Q: How does the starting nanobody sit on its target, a core-binding (CB) domain-containing protein from Cyanophyceae?

Target: MSEFEKEVAKIEKYNQPLLDGFKVWLEKANLSAKTIKMHITNIEFFAEYLVYYEPLQKLDEADEQDVSSFLIDWFPRKALWASESSTKSYMTSFKKFFSYMVETDKISPDIEAEVKDTLKEYKDDFLDAVSE

Starting design: EVQLVESGGGVVQPGRSLRLSCAASGFIFSKSFMHWVRQAPGKGLEWIGNIFNEVLINYNPSLKSLVTISRDDSTNTLYLQMNSLRAEDTAIYYCARARGAFVSSISDFDSWGKGTLVTVSS

Co-folded model of the target and the binder:
């Protein structure tokens, strides 16, 4: 197993408690089981993106630039199944995930604010990126 | 070793339904994106759709009213339900695996079955 693969595995182990906590947090919000599974699936794939190339990032190291690069560039280019519907789904999942991370003291509230501002300001650009 | 084996093809009359199966082995099926692709005579490969789990299922827009993709992780089986079949649905149907969420082209799928022939003929 390469050194790259070993580092990815370490980050995946690190991220798992964060994902487990997010699931519990979502369950408290009276969301359907299907909706919860959708949000978890979306953040798992975002985590996959964060370790696709160096520099490798943990979920708690992501910020608004990572979110925007995923939505404007990576997802439209690298997921043959990308759509406006799935893009909107990711945007909702990001808002919830970063709120969870602030509420559990994993990230600064400034990061959540930047993510939400980015999602609001560039929504149409993100949707246009998958419309072609 | 990864193995994908399609079954359920055959000759059917137009308007009928057919369910194809894909038996999977040699990998963790429950954690894999699975795809259906078809190739009509004299044509290129056409992506039908994919499934990761019960909340992440995607279809080619031109086919979405005709097909349903499902999976059974307890039996490692992928399914394609086709309804109201037409002569133009005659094709070899393949199941395929993508290593992760991020595959930009069907040429990048890492494992393919040998296909099962569906012939829609009156």
């Amino acid at each position: 197993m390469s050194e790259f693969e070993k580092e990815v595995a370490k980050i995946e182990k690190y991220n798992q408690p964060l994902l487990d906590g997010f699931k519990v947090w979502l369950e408290k919000a009276n969301l359907s089981a299907k909706t919860i599974k959708m949000h978890i699936t979306n953040i798992e794939f975002f985590a996959e993106y964060l370790v696709y190339y160096e520099p490798l990032q943990k979920l708690d190291e992501a910020d608004e630039q990572d979110v925007s690069s995923f939505l404007i560039d990576w997802f439209p280019r690298k997921a043959l199944w990308a759509s406006e519907s799935s893009t909107k789904s990711y945007m909702t999942s990001f808002k919830k995930f970063f709120s969870y991370m602030v509420e559990t003291d994993k990230i600064s509230p400034d990061i959540e604010a930047e993510v939400k501002d980015t999602l609001k300001e560039y929504k149409d650009d993100f949707l246009d990126a998958v419309s072609e | 070793e990864v193995q994908l084996v399609e079954s359920g093809g055959g000759v059917v009359q137009p308007g009928r339904s057919l369910r194809l199966s894909c038996a999977a082995s040699g990998f963790i099926f429950s954690k894999s994106f699975m795809h259906w692709v078809r190739q009509a005579p004299g044509k290129g490969l056409e992506w039908i759709g994919n499934i990761f789990n019960e909340v992440l299922i995607n279809y080619n827009p031109s086919l979405k009213s005709l097909v349903t993709i499902s999976r059974d992780d307890s039996t490692n089986t992928l399914y394609l339900q086709m309804n109201s079949l037409r002569a133009e649905d005659t094709a070899i149907y393949y199941c395929a695996r993508a290593r992760g969420a991020f595959v930009s082209s069907i040429s990048d799928f890492d494992s393919w079955g040998k296909g099962t022939l569906v012939t829609v003929s009156s």

A: Every structure and binding outcome here comes from computation, not experiment. Numbering runs sequentially along each chain, without an antibody scheme.

The binder's CDR2 lies along a target helix, from Lys34 to Phe45. In CDR1, binder Phe33 touches target Phe45 and Trp81, while framework Trp47 meets target Leu80. CDR3 sets its Phe102 among target Phe45, Tyr49, Phe70 and Trp74, and its Val103 forms backbone hydrogen bonds with target Lys78 and Leu80. Each design is compared with its parent, the best design so far.

Q: Is N53E/F102E a gain, a loss or a wash?

A: A large predicted loss, with no reliable placement on the target. In the parent, binder Asn53 hydrogen-bonds to target Thr41, and binder Phe102 occupies a largely aromatic pocket. Burying a carboxylate there is plausibly costly, though either substitution could be responsible.

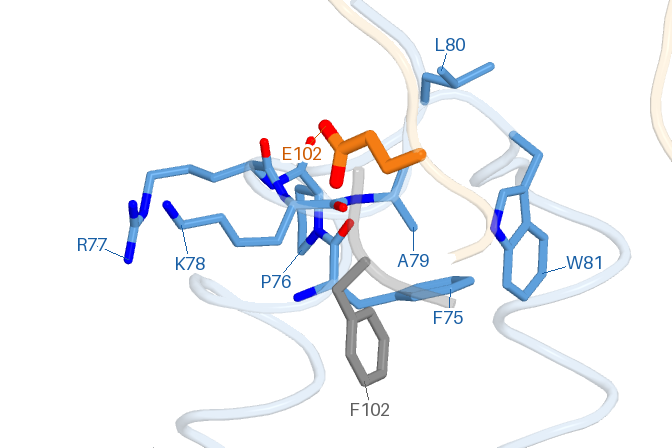
F102E overlaid on the parent's pose near target Phe75, Lys78 and Trp81, with the old side chain gray, the new one orange and target residues blue. The close-ups each come from a single predicted structure, whose polar contacts are dashed; a bond that most other predictions lack is treated as absent in the text.

Q: Will the target be bound less tightly after E54M/N58V?

A: Yes, far less tightly in the prediction, and no dependable pose emerges. Methionine cannot keep the salt bridge from binder Glu54 to target Lys37, and valine reshapes the spot where binder Asn58 rests on target Trp81. Either may matter, and neither is kept.

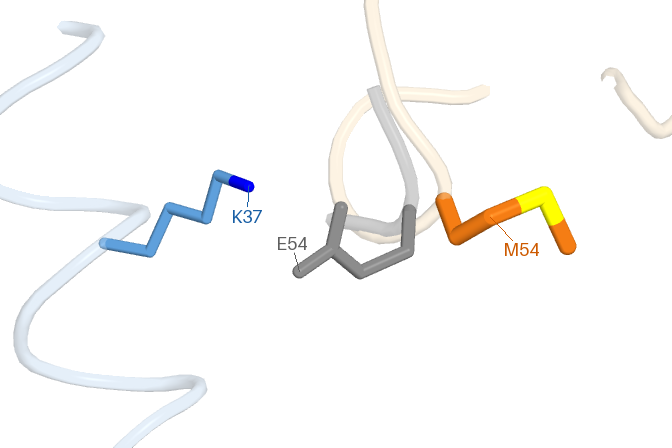
E54M overlaid on the parent's pose beside target Lys37.

Q: What is the expected binding outcome of F102H/S105M?

A: Probably much diminished binding, with an uncertain pose. Histidine is smaller and more polar than phenylalanine, so it may suit the target's aromatic pocket poorly. Binder Ser105 only grazes target Leu80, making position 102 the likelier cause, though not a proven one.

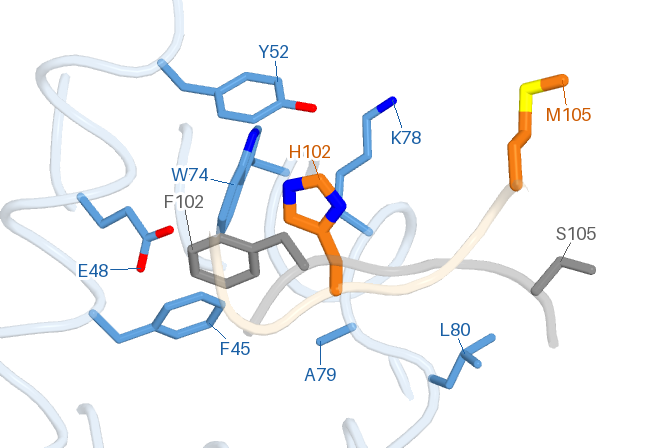
F102H/S105M with target Phe45, Trp74, Lys78 and Leu80.

Q: A quick check on F33L/F52W/V103G: gain, loss or wash?

A: A large computed loss, without a trustworthy pose. Binder Phe33 and Phe52 both lean on target Phe45, so shrinking one and enlarging the other may spoil that fit. Glycine could still make the backbone bonds of binder Val103, but may loosen the loop. The starting design remains the parent.

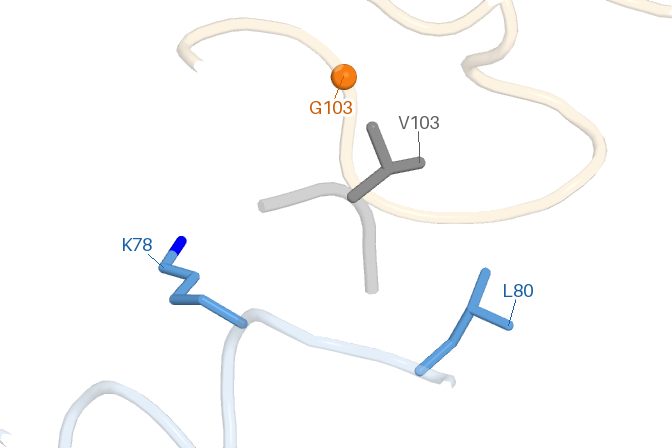
V103G overlaid on the parent's pose beside target Lys78 and Leu80.

Q: Will the target be held less tightly after L56M/S105D?

A: No, it is predicted to be held more tightly, and this becomes the parent. Binder Met56 keeps leucine's contacts with target Phe45 and Trp81 and also reaches Thr41, perhaps because it is longer and more flexible. Binder Asp105 makes no lasting contact, where serine brushed target Leu80. Their contributions cannot be separated.

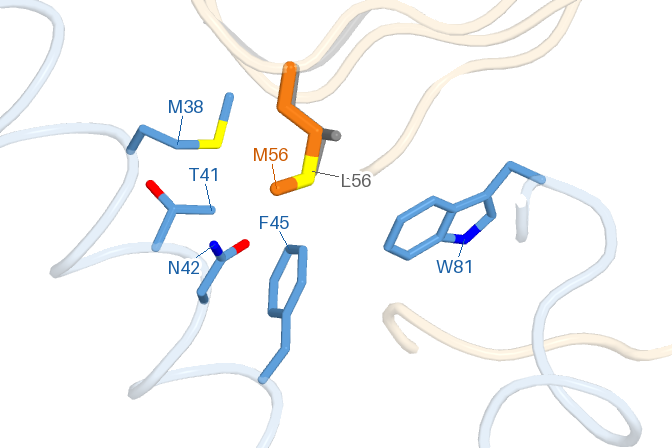
L56M among target Thr41, Phe45 and Trp81.

Q: What is expected of M56L/A101G?

A: Probably diminished binding, so the parent stays. Binder Leu56 gives up target Thr41. Binder Gly101 retains the backbone hydrogen bond to target Glu48, but loses the one to Trp81 and alanine's contact with Phe45. Thinner packing at both positions may explain the decline.

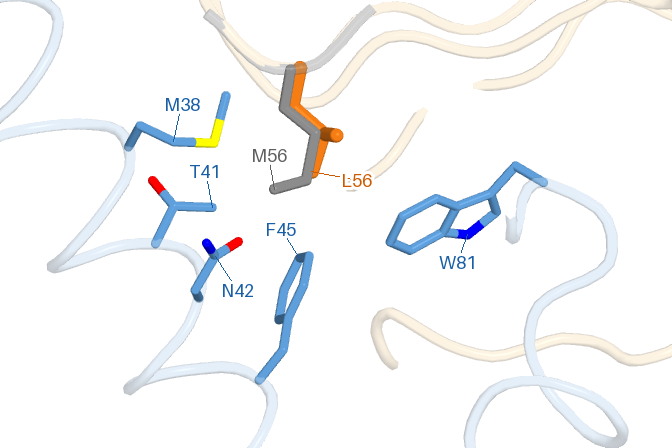
M56L among target Thr41, Phe45 and Trp81.

Q: Gain, loss or wash for V55I/F102Y?

A: A large predicted loss. Binder Ile55 touches target Lys34, Lys37 and Met38, just as valine does. Binder Tyr102 hydrogen-bonds to the backbone of target Phe45 and trades contacts with Phe75 and Trp81 for Tyr49 and Tyr52. Meanwhile, binder Asn53 loses its bond to target Thr41. Accommodating the hydroxyl may shift the interface at a cost the new bond cannot repay.

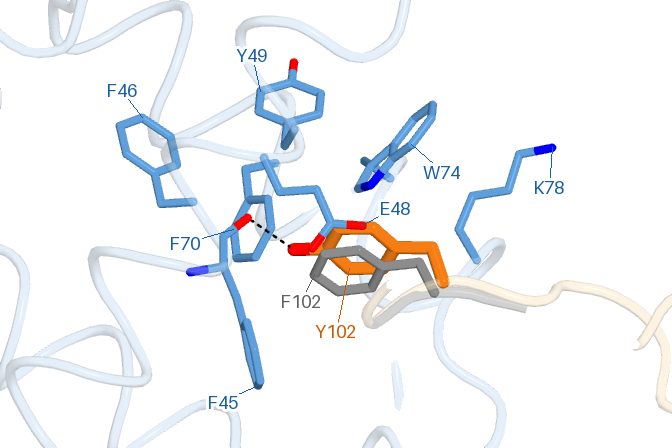
F102Y among target Phe45, Tyr49, Phe70 and Trp74.

Q: Will binding be less tight after E54D/A101F?

A: No, it is modelled as tighter, and both substitutions carry forward. Binder Asp54 keeps the salt bridge to target Lys37, though not glutamate's packing. Binder Phe101 lies against target Glu48 as well as Phe45, keeping the backbone bond to Glu48 but not to Trp81. Binder Val103 also gains packing with target Leu80. The larger ring plausibly helps by covering more of the helix.

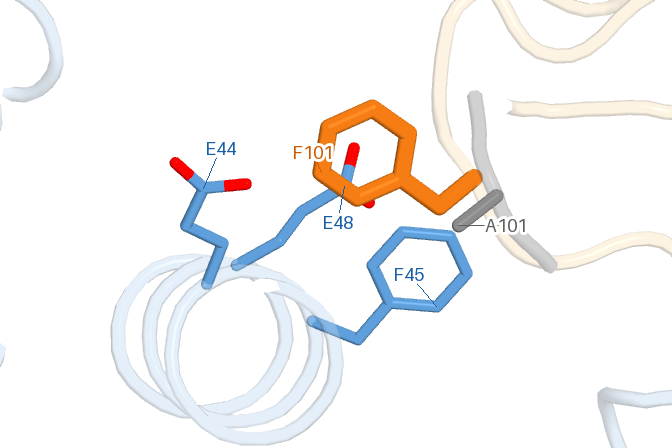
A101F beside target Glu44, Phe45 and Glu48.

Q: What binding outcome is expected for F33W/M56T?

A: Probably much weaker binding. Binder Trp33 still meets target Phe45 and Trp81, but binder Thr56 only skims target Thr41, where methionine presses on both Thr41 and Phe45. In CDR3, Phe101 gains target Trp81, and Phe102 exchanges target Phe45 for Tyr49. A bulkier ring combined with a short polar side chain may unsettle the packing around target Phe45.

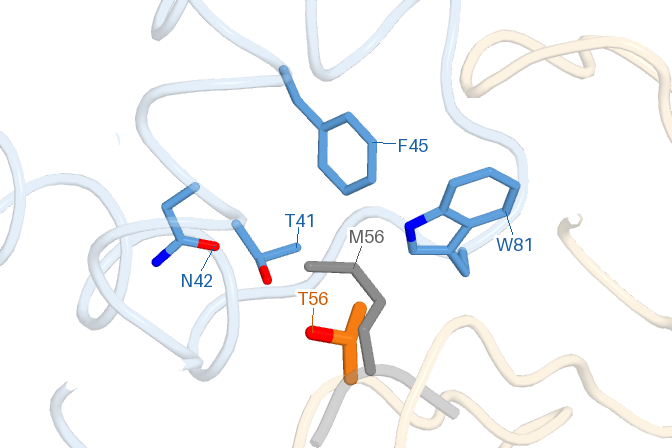
M56T near target Thr41, Phe45 and Trp81.

Q: Does F52Y/N53Y come out as a gain, a loss or a wash?

A: A large computed loss, with no convincing placement. In the parent, binder Phe52 rests on target Thr41 and Phe45, and binder Asn53 hydrogen-bonds to that threonine. An added hydroxyl and a ring in place of a small amide may crowd this stretch of helix.

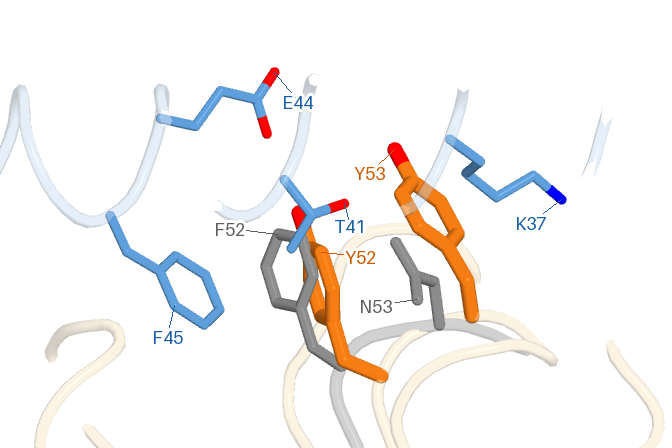
F52Y/N53Y with target Lys37, Thr41, Glu44 and Phe45.

Q: Will the target be bound less tightly with F33T/F101I?

A: Yes, far less tightly, by prediction. Binder Thr33 loses phenylalanine's hold on target Phe45 and Trp81, probably for lack of reach. Binder Ile101 preserves the contacts of Phe101 and adds target Glu44. Further along CDR3, Val103 and Ser104 stop packing against target Leu80 and Lys78, respectively.

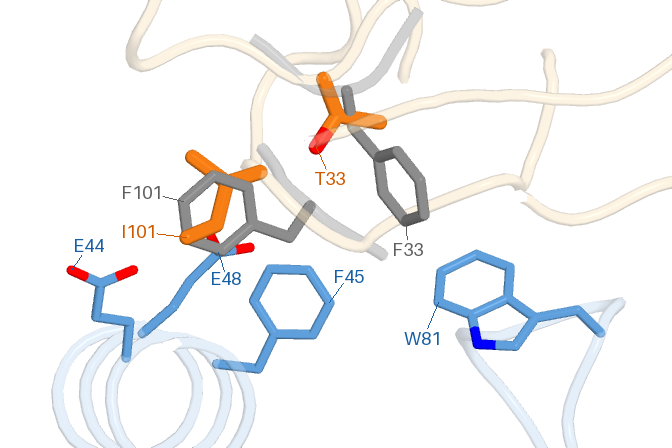
F33T/F101I with target Glu44, Phe45, Glu48 and Trp81.

Q: What is the expected outcome of F33M/D54E/M56L?

A: Probably improved binding, making this the parent. Binder Met33 reaches target Phe45 and Trp81 as phenylalanine does, so a ring seems unnecessary there. Binder Glu54 regains packing against target Lys37 alongside the salt bridge. Binder Leu56 keeps target Phe45 but drops Thr41, suggesting that contact is dispensable in this setting. No one substitution can take the credit.

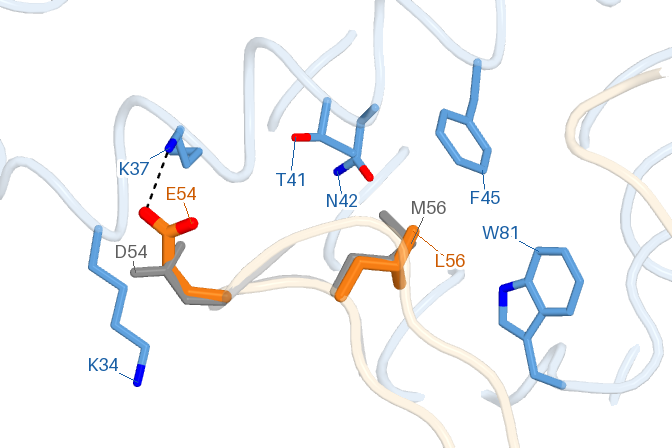
D54E/M56L with target Lys37, Thr41, Phe45 and Trp81.

Q: A quick check on F52I/F101M: gain, loss or wash?

A: A large predicted loss. Binder Ile52 keeps target Phe45 but exchanges Thr41 for Trp81. Binder Met101 also gains target Trp81, while losing the backbone bond to Glu48. Other contacts appear, but binder Leu56 and Phe102 both leave target Phe45, suggesting that the hydrophobic cluster rearranges into a poorer fit.

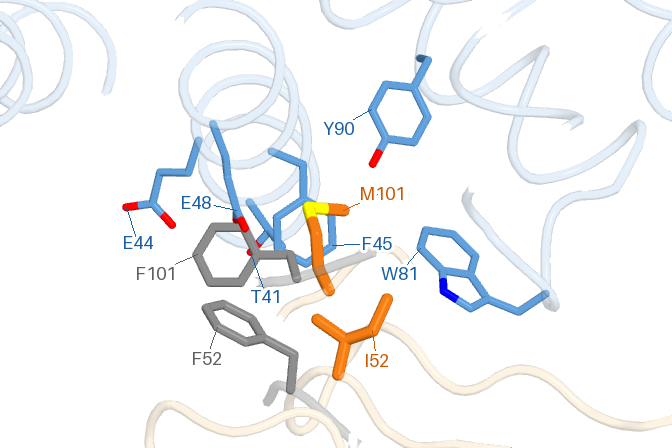
F52I/F101M with target Thr41, Phe45, Glu48 and Trp81.

Q: Will the target be held less tightly after N53W/G100N/F101L?

A: Yes, much less tightly in the model, and the pose is unresolved. Tryptophan is far bulkier than binder Asn53, which sits against target Lys37 and Thr41. Binder Gly100 hardly contacts target Glu48 but may permit a particular loop shape, and leucine lacks the flat face that binder Phe101 offers target Phe45. Any of these could contribute.

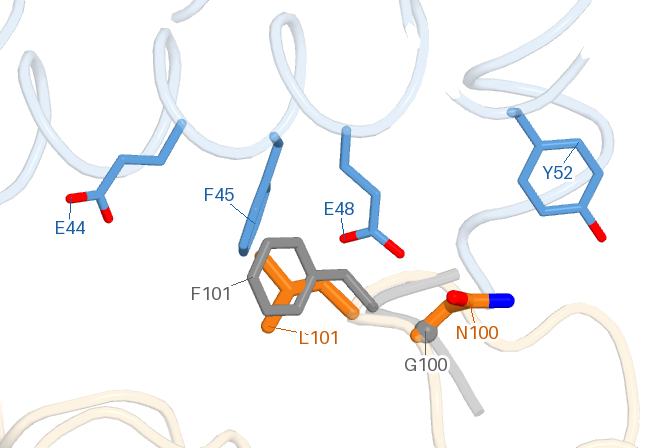
G100N/F101L with target Glu44, Phe45, Glu48 and Tyr52.

Q: What is expected from N53F/G100A?

A: Probably greatly diminished binding, with no reliable pose, so the parent stands. Phenylalanine cannot supply the hydrogen bond from binder Asn53 to target Thr41, and alanine may restrict CDR3 near target Glu48. Both explanations are inferred from the parent's contacts.

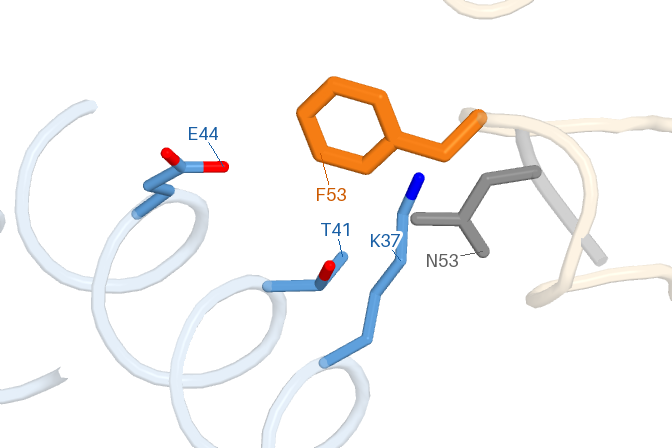
N53F with target Lys37, Thr41 and Glu44.

Q: Which design is best overall?

A: The one produced by F33M/D54E/M56L: EVQLVESGGGVVQPGRSLRLSCAASGFIFSKSMMHWVRQAPGKGLEWIGNIFNEVLINYNPSLKSLVTISRDDSTNTLYLQMNSLRAEDTAIYYCARARGFFVSDISDFDSWGKGTLVTVSS

With binder positions 54 and 56 restored, it differs from the start by F33M/A101F/S105D. It is predicted to bind far better than the start, with a confidently modelled interface that includes a salt bridge from binder Arg99 to target Glu5.

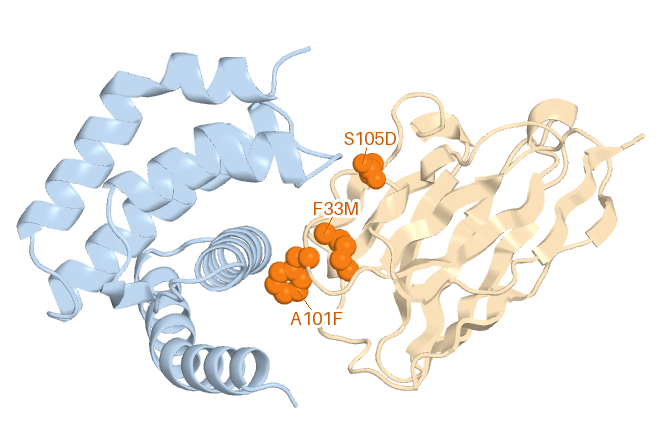
The whole final complex, with the target pale blue, the binder pale orange and the side chains of F33M/A101F/S105D as orange spheres.

Q: What does this target want from a binder?

A: The predictions favor hydrophobic packing around target Phe45 and Trp81. On the binder, that means methionine or phenylalanine at 33, leucine or methionine at 56, and phenylalanine at 52, 101 and 102, with Phe102 reaching target Phe70 and Trp74.

Around that core, they favor polar anchors: binder Asn53 for target Thr41, an acidic side chain at binder position 54 for target Lys37, and CDR3 backbone bonds to target Glu48, Lys78 and Leu80.

They disfavor binders with more polar side chains at 102, threonine at 33 or 56, bulky rings or glutamate at 53, or the replacements tried for Phe52. Because every design combines substitutions, these preferences are inferences, and added contacts alone do not ensure better predicted binding.